The starting design is a nanobody directed at a DUF503 domain-containing protein from Bacteria division WOR-3. Its CDR3 lies between a helix and a strand of the target, while its framework covers the neighbouring strands and loops. All structures and outcomes described here are computed, not measured at the bench.

Target sequence: MSVGLLLLDCFVNQSRSLKDKRRIIKSMTERLRRNFNIAICEVEYQNQWQRARLAIVLVNTRWSMAQRTISRILGFFERDRRIELLNAETQKLY

Starting design: EVQLVESGGGLVQPGGSLRLSCAASGFPPGDKYTIGWVRRAPGKGEELVARLHSSTGDTSYADSVKGRFTISADISKNTAYLQMNSLRVEDTAVYYCARRLEPTPGDVIFRAYWGQGTLVTVSS

A model of the two together, with the target as the first chain:
Amino acid sequence: MSVGLLLLDCFVNQSRSLKDKRRIIKSMTERLRRNFNIAICEVEYQNQWQRARLAIVLVNTRWSMAQRTISRILGFFERDRRIELLNAETQKLY
Amino acid sequence: EVQLVESGGGLVQPGGSLRLSCAASGFPPGDKYTIGWVRRAPGKGEELVARLHSSTGDTSYADSVKGRFTISADISKNTAYLQMNSLRVEDTAVYYCARRLEPTPGDVIFRAYWGQGTLVTVSS
Repeated sequence: MSVGLLLLDCFVNQSRSLKDKRRIIKSMTERLRRNFNIAICEVEYQNQWQRARLAIVLVNTRWSMAQRTISRILGFFERDRRIELLNAETQKLY
Repeated sequence: EVQLVESGGGLVQPGGSLRLSCAASGFPPGDKYTIGWVRRAPGKGEELVARLHSSTGDTSYADSVKGRFTISADISKNTAYLQMNSLRVEDTAVYYCARRLEPTPGDVIFRAYWGQGTLVTVSS
């Protein structure tokens, strides 16, 4: 069993208000929950119109399987033109 | 060692122009990367104003600067530029360049590198 933490820094492109950012972040987090076995929340920059930091926690049977899931999550973000990723950091928690 | 150094900021009147430079060193040659310009006004959050993909040449701009700002790169000088025309008081900010590798399938880590920032002041 492996537990991973994925920390993402990103911009929400063209967001003009906190409401716009929250709507886009909610849309993306709901899609991620549907497609991946994860817990996710915004952890920093809650009062900024375009900046967000997201934390994602996942579990899998082996670390190699967790890494594959992380790679697929990053691909999900790269295909969404509303979001520009700046950083992705991965930690093996267990 | 990786470095990004911005230059070209200063004081300019509304309607004026400035060209910012972002000189890069220490990056592996031949890598595909994204370079962007981010600005922070005093007491405000960060805004991504322009972005360039090295692999495709694709660019994008924030609506607030579209038609006035142009991002470009000179590969031989390892330098990116932001041409800022028709400047407004609202463009007053510290401008940072940021550069990251373009992720490939299988990547689980990447990070942006940032310059120190250059101040642009637009005032009559």

Numbering is sequential along each chain and follows no antibody scheme. In CDR3, Phe110 and Ala112 form backbone hydrogen bonds with target Ala88 and Leu86, respectively, Val108 rests against the helix, and Arg100 makes salt bridges with target Glu78 and Glu84. Framework residues Val38, Glu46 and Leu48 gather around target Phe11. Each variant is built on, and compared with, the parent sequence, meaning the best design so far.

## Variant 1

With p.Gly106His and p.Phe110Tyr together, the modelled interface deteriorates sharply. In the parent, Gly106 hydrogen-bonds to target Ser71, and Phe110 nestles against target Leu74 and the strand from Leu85 to Ala88. The variant cannot be placed reliably on the target, and the two effects cannot be separated.

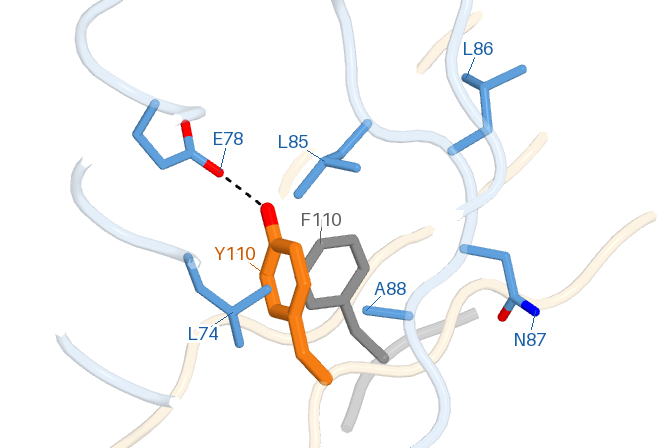
The p.Phe110Tyr change, old side chain gray and new orange, with target Leu74, Glu78 and Leu85 to Ala88 in blue. These views use one predicted model apiece and draw its polar contacts as dashes; a bond that most other predictions lack is treated as absent in the text.

## Variant 2

The change p.Ala112Trp makes the modelled interface deteriorate. Ala112 lies against target Leu86 and hydrogen-bonds through its backbone to Leu86 and Asn87. An indole may be too bulky for this close pairing, although no dependable pose is available to confirm it.

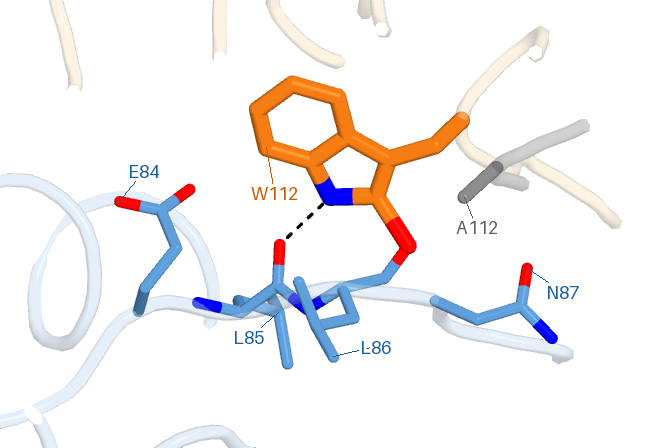
The p.Ala112Trp change beside target Glu84 to Asn87.

## Variant 3

After p.Phe110Lys, the modelled interface deteriorates severely, and the binder's placement becomes uncertain. A flexible, charged chain is probably a poor substitute for an aromatic ring among target Leu74, Leu85 and Leu86.

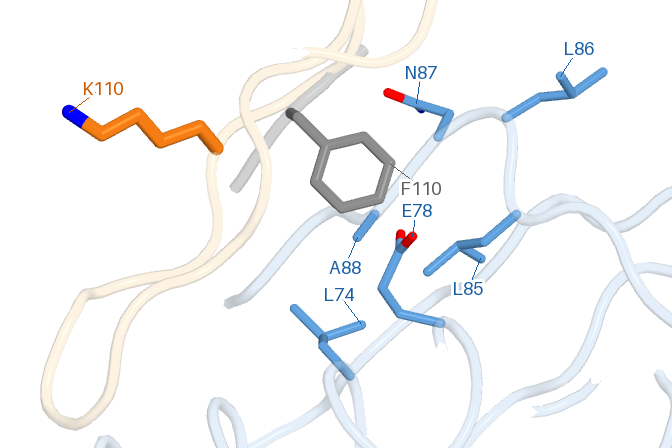
The p.Phe110Lys change with target Leu74, Glu78 and Leu85 to Ala88.

## Variant 4

Combining p.Arg100Asn with p.Ala112Tyr causes a large deterioration, with no trustworthy pose. Asparagine cannot reproduce the arginine's salt bridges to target Glu78 and Glu84, and tyrosine may crowd target Leu86. Either or both could be responsible.

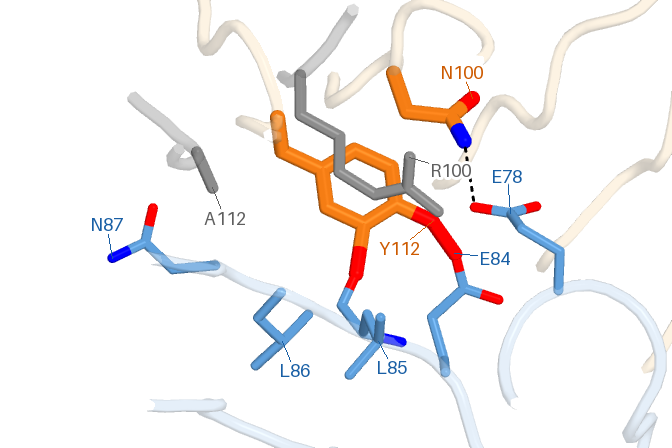
The p.Arg100Asn and p.Ala112Tyr changes with target Glu78 and Glu84 to Asn87.

## Variant 5

With p.Ile109Ser, the modelled interface improves. Isoleucine only grazes target Ala88 and Thr90, whereas serine hydrogen-bonds to the Thr90 backbone, and binder Val108 gains packing on Thr90. A small polar group appears to suit this stretch of strand. The change enters the parent sequence.

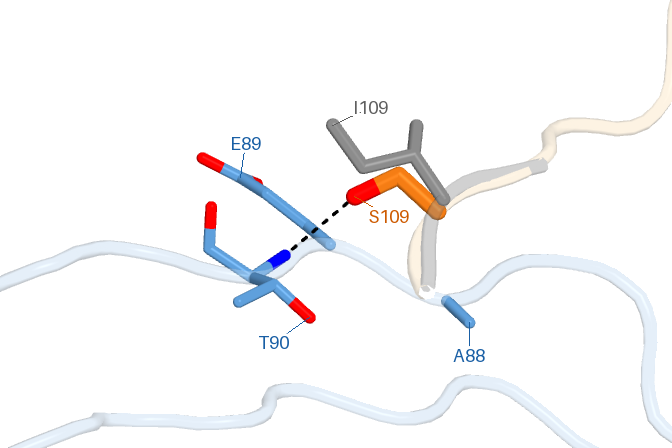
The p.Ile109Ser change beside target Ala88, Glu89 and Thr90.

## Variant 6

Introducing p.Asp107Asn causes the modelled interface to deteriorate. Aspartate brushes target Ser71 and Leu74, but asparagine holds no lasting contact. Binder Pro103 gains packing on Leu74, yet hydrogen bonds to target Gln50 and Ser71 and packing on Gln67 disappear. Simply removing the charge does not seem to help.

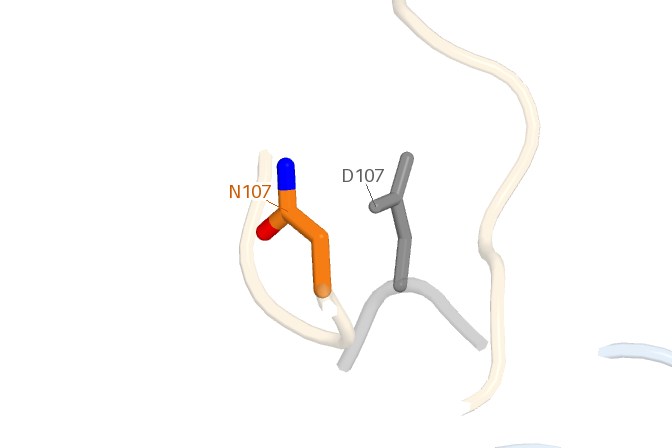
The p.Asp107Asn change, with no target residue near enough to draw.

## Variant 7

The change p.Phe110Val brings a steep deterioration and leaves the pose unresolved. Valine is nonpolar but probably too short to span target Leu74 and the strand as phenylalanine does, suggesting that hydrophobicity alone is insufficient here.

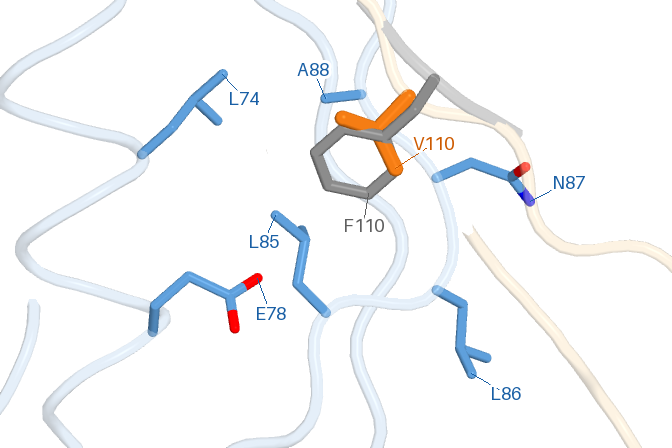
The p.Phe110Val change with target Leu74, Glu78 and Leu85 to Ala88.

## Variant 8

With p.Gly106Ala, the modelled interface deteriorates. The backbone hydrogen bond to target Ser71 is lost, and binder Val108 gives up its contact with target Gln67 and its hydrogen bond to Thr90. New packing on target Leu74 and Asn87 does not compensate. Even a methyl group may disturb a loop shape that glycine permits.

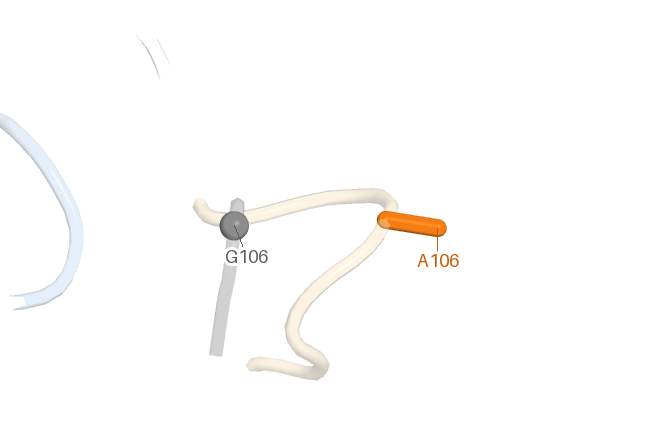
The p.Gly106Ala change, with the old binder superimposed on the new pose and no target residue within drawing range.

## Variant 9

The change p.Val108Thr leaves the modelled interface essentially unchanged. Threonine, similar in shape to valine, keeps the packing on target Gln67, Ile70 and Thr90 and the backbone hydrogen bond to Thr90. The parent sequence retains valine.

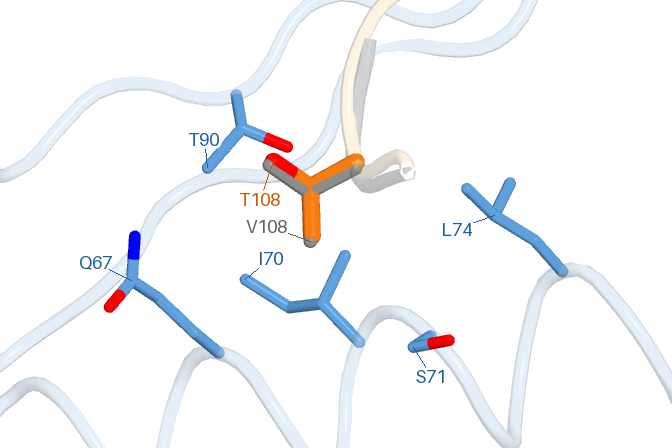
The p.Val108Thr change among target Gln67, Ile70, Ser71, Leu74 and Thr90.

## Variant 10

When p.Arg100Asn accompanies p.Ser109Tyr, the modelled interface deteriorates greatly, and no reliable pose emerges. The pair removes the positive charge facing target Glu78 and Glu84 and puts a large ring where serine bonds to target Thr90. Neither change is tested alone.

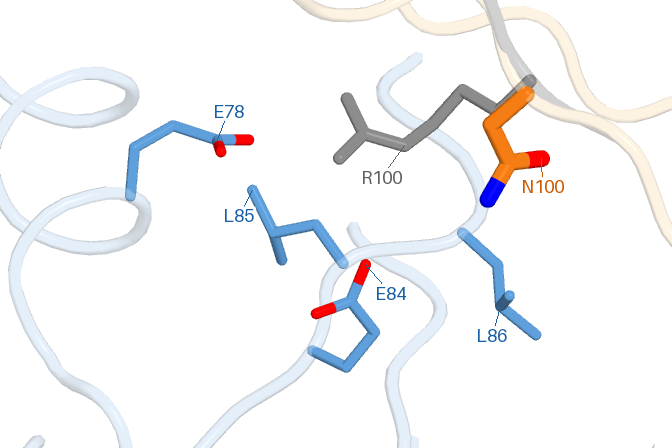
The p.Arg100Asn change, overlaid on the earlier design's pose, with target Glu78, Glu84, Leu85 and Leu86.

## Variant 11

Pairing p.Gly106Tyr with p.Val108Ile makes the modelled interface deteriorate. Isoleucine keeps valine's contacts and also reaches target Ser71 and Leu74, but Tyr106 lacks glycine's hydrogen bond to Ser71 and finds no stable partner. Losing glycine may outweigh the extra packing, consistent with variant 8.

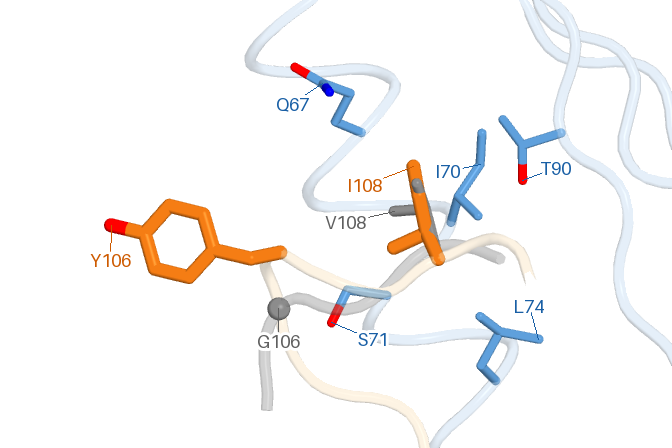
The p.Gly106Tyr and p.Val108Ile changes with target Gln67, Ile70, Ser71, Leu74 and Thr90.

## Variant 12

With p.Val108Pro and p.Arg111Ile, the modelled interface deteriorates markedly, and the binder has no well-defined placement. In the parent, Arg111 only skims target Leu86 and Asn87, while the Val108 backbone bonds to target Thr90. Proline, rigid and lacking an amide hydrogen, could disrupt that arrangement, though its effect is not isolated.

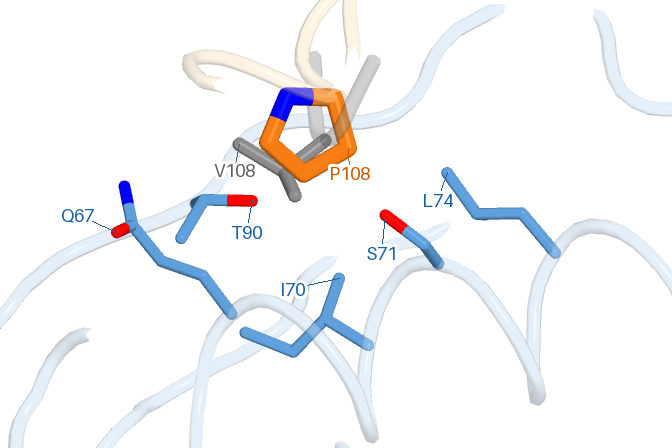
The p.Val108Pro change with target Gln67, Ile70, Ser71, Leu74 and Thr90.

## Variant 13

Together, p.Arg100Met and p.Arg111Gln produce a severe deterioration, without a credible pose. Methionine retains much of Arg100's length but cannot form salt bridges with target Glu78 and Glu84. This fits a need for positive charge, although each replacement of Arg100 comes with a second change.

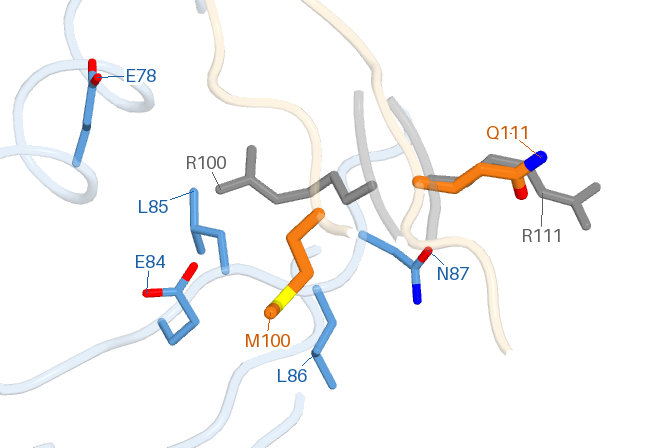
The p.Arg100Met and p.Arg111Gln changes with target Glu78 and Glu84 to Asn87.

## Variant 14

Following p.Gly106Gln, the modelled interface deteriorates. Glutamine loses the hydrogen bond to target Ser71, and binder Val108 loses its packing on target Gln67 and its bond to Thr90. The resemblance to alanine suggests a backbone effect.

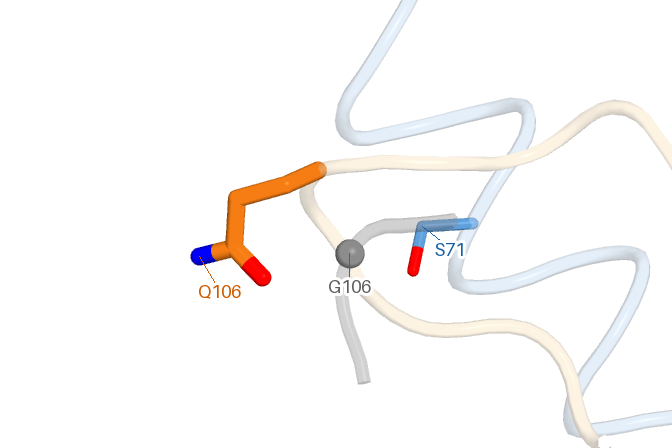
The p.Gly106Gln change near target Ser71.

## Variant 15

The combination of p.Asp107Ser and p.Ser109Asp makes the modelled interface deteriorate. Asp109 keeps the bond to the target Thr90 backbone, adds another to Thr90, and packs against Glu89 and Thr90. However, Ser107 has no persistent contact, and binder Val108 leaves target Gln67. Repulsion between Asp109 and target Glu89 may contribute, but the cause is unresolved.

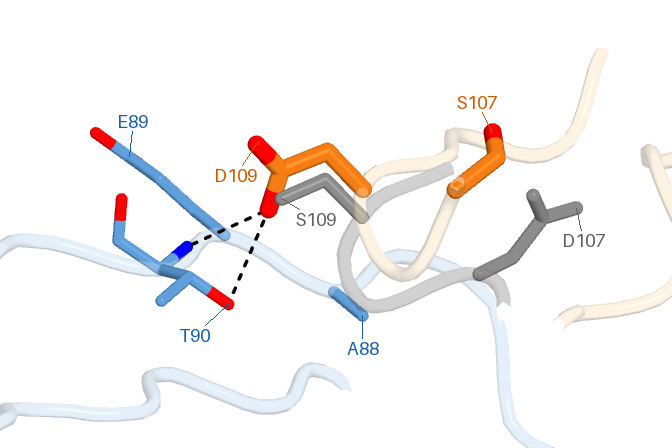
The p.Asp107Ser and p.Ser109Asp changes with target Ala88, Glu89 and Thr90.

## Variant 16

With p.Gly106Asp, the modelled interface deteriorates. Hydrogen bonds to target Ser71 and Gln50 and packing on Gln67 are lost, despite added contacts with Thr90 and Asn87. Small, polar and acidic replacements all fare worse, implying that this position is best without a side chain.

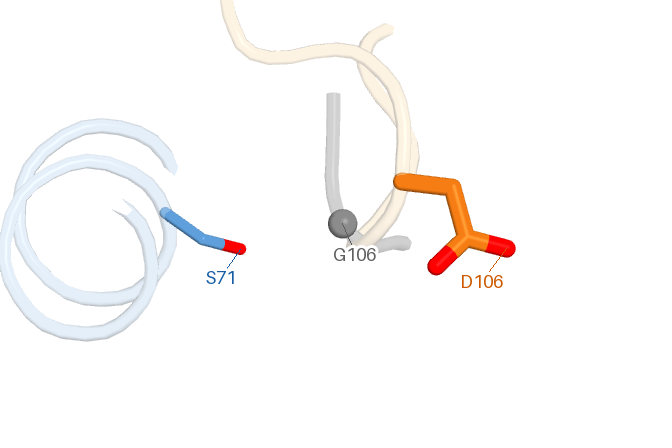
The p.Gly106Asp change near target Ser71.

## Variant 17

Introducing p.Asp107Thr improves the modelled interface greatly. Where aspartate makes only glancing contact, Thr107 forms a backbone hydrogen bond to target Ser71, although binder Arg100 stops packing on target Leu86. Since neutral asparagine does not help, threonine's branched shape may be what settles the loop against the helix. The change is carried forward.

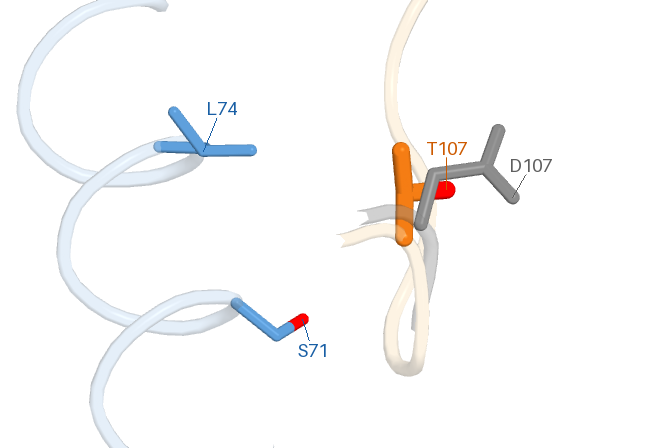
The p.Asp107Thr change beside target Ser71 and Leu74.

## Variant 18

After p.Ser109Thr, the modelled interface deteriorates. The hydrogen bond to the target Thr90 backbone persists, but binder Val108 no longer packs against Thr90. The added methyl group may nudge the loop out of its closest fit.

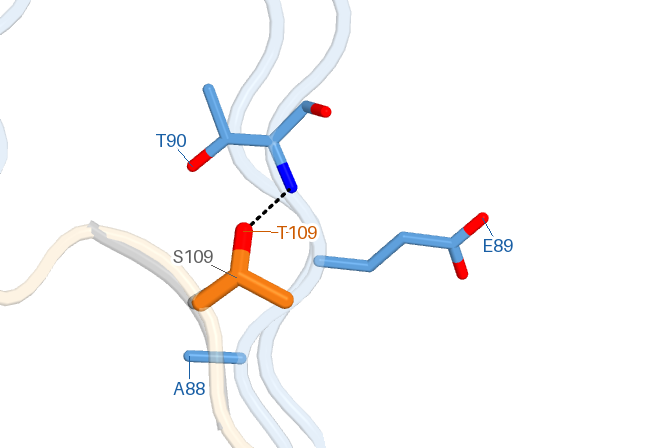
The p.Ser109Thr change beside target Ala88, Glu89 and Thr90.

## Variant 19

With p.His53Arg in CDR2 and p.Pro103Val in CDR3, the modelled interface improves. Histidine scarcely reaches target Glu78, whereas arginine packs against it, bonds to its backbone and forms salt bridges with Glu78 and Glu84. Val103 keeps proline's packing on Glu78, adds a backbone hydrogen bond to it and reaches target Leu74. Elsewhere, contacts form with target Asn13, while binder Val108 and Phe110 lose packing on target Thr90 and Leu74, respectively. Charge pairing and a freed backbone amide could each contribute, and both changes are retained.

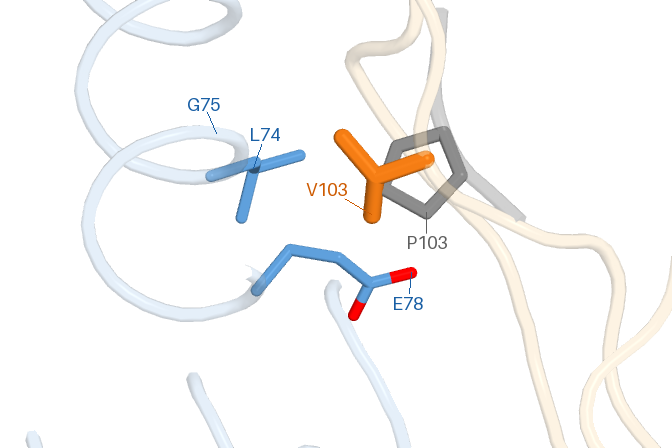
The p.Pro103Val change with target Leu74, Gly75 and Glu78.

## The resulting design

The best design carries p.His53Arg, p.Pro103Val, p.Asp107Thr and p.Ile109Ser. Its modelled interface is confidently predicted and greatly improved over the start.

Final sequence: EVQLVESGGGLVQPGGSLRLSCAASGFPPGDKYTIGWVRRAPGKGEELVARLRSSTGDTSYADSVKGRFTISADISKNTAYLQMNSLRVEDTAVYYCARRLEVTPGTVSFRAYWGQGTLVTVSS

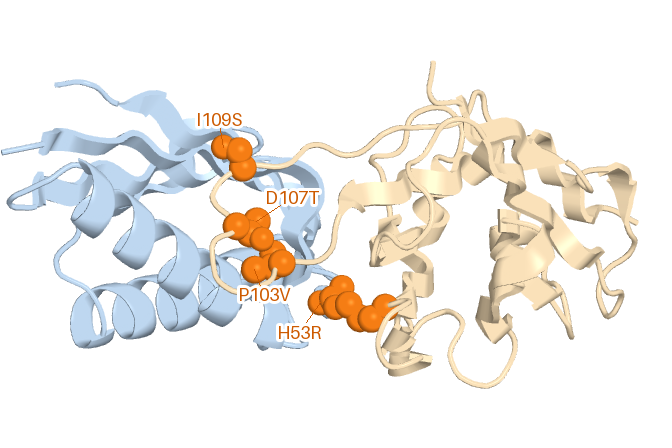
The final complex, with the target pale blue, the binder pale orange and side chains differing from the start as orange spheres.

For this target, the predictions favor a CDR3 that pairs with the strand around Leu86 and Ala88 while leaning on the adjacent helix. Along the strand, the binder does best with phenylalanine at 110, a small residue such as alanine at 112, and serine at 109. Along the helix, the preference is for glycine at 106, threonine at 107 and a compact branched residue, valine or threonine, at 108. The best model meets target Glu78 and Glu84 with binder Arg100 and Arg53, places Val103 against target Leu74, and preserves the framework contacts around target Phe11.

The predictions disfavor a side chain at binder position 106, a small or charged residue at 110, added bulk at 109 or 112, and combinations that remove Arg100 or put proline at 108.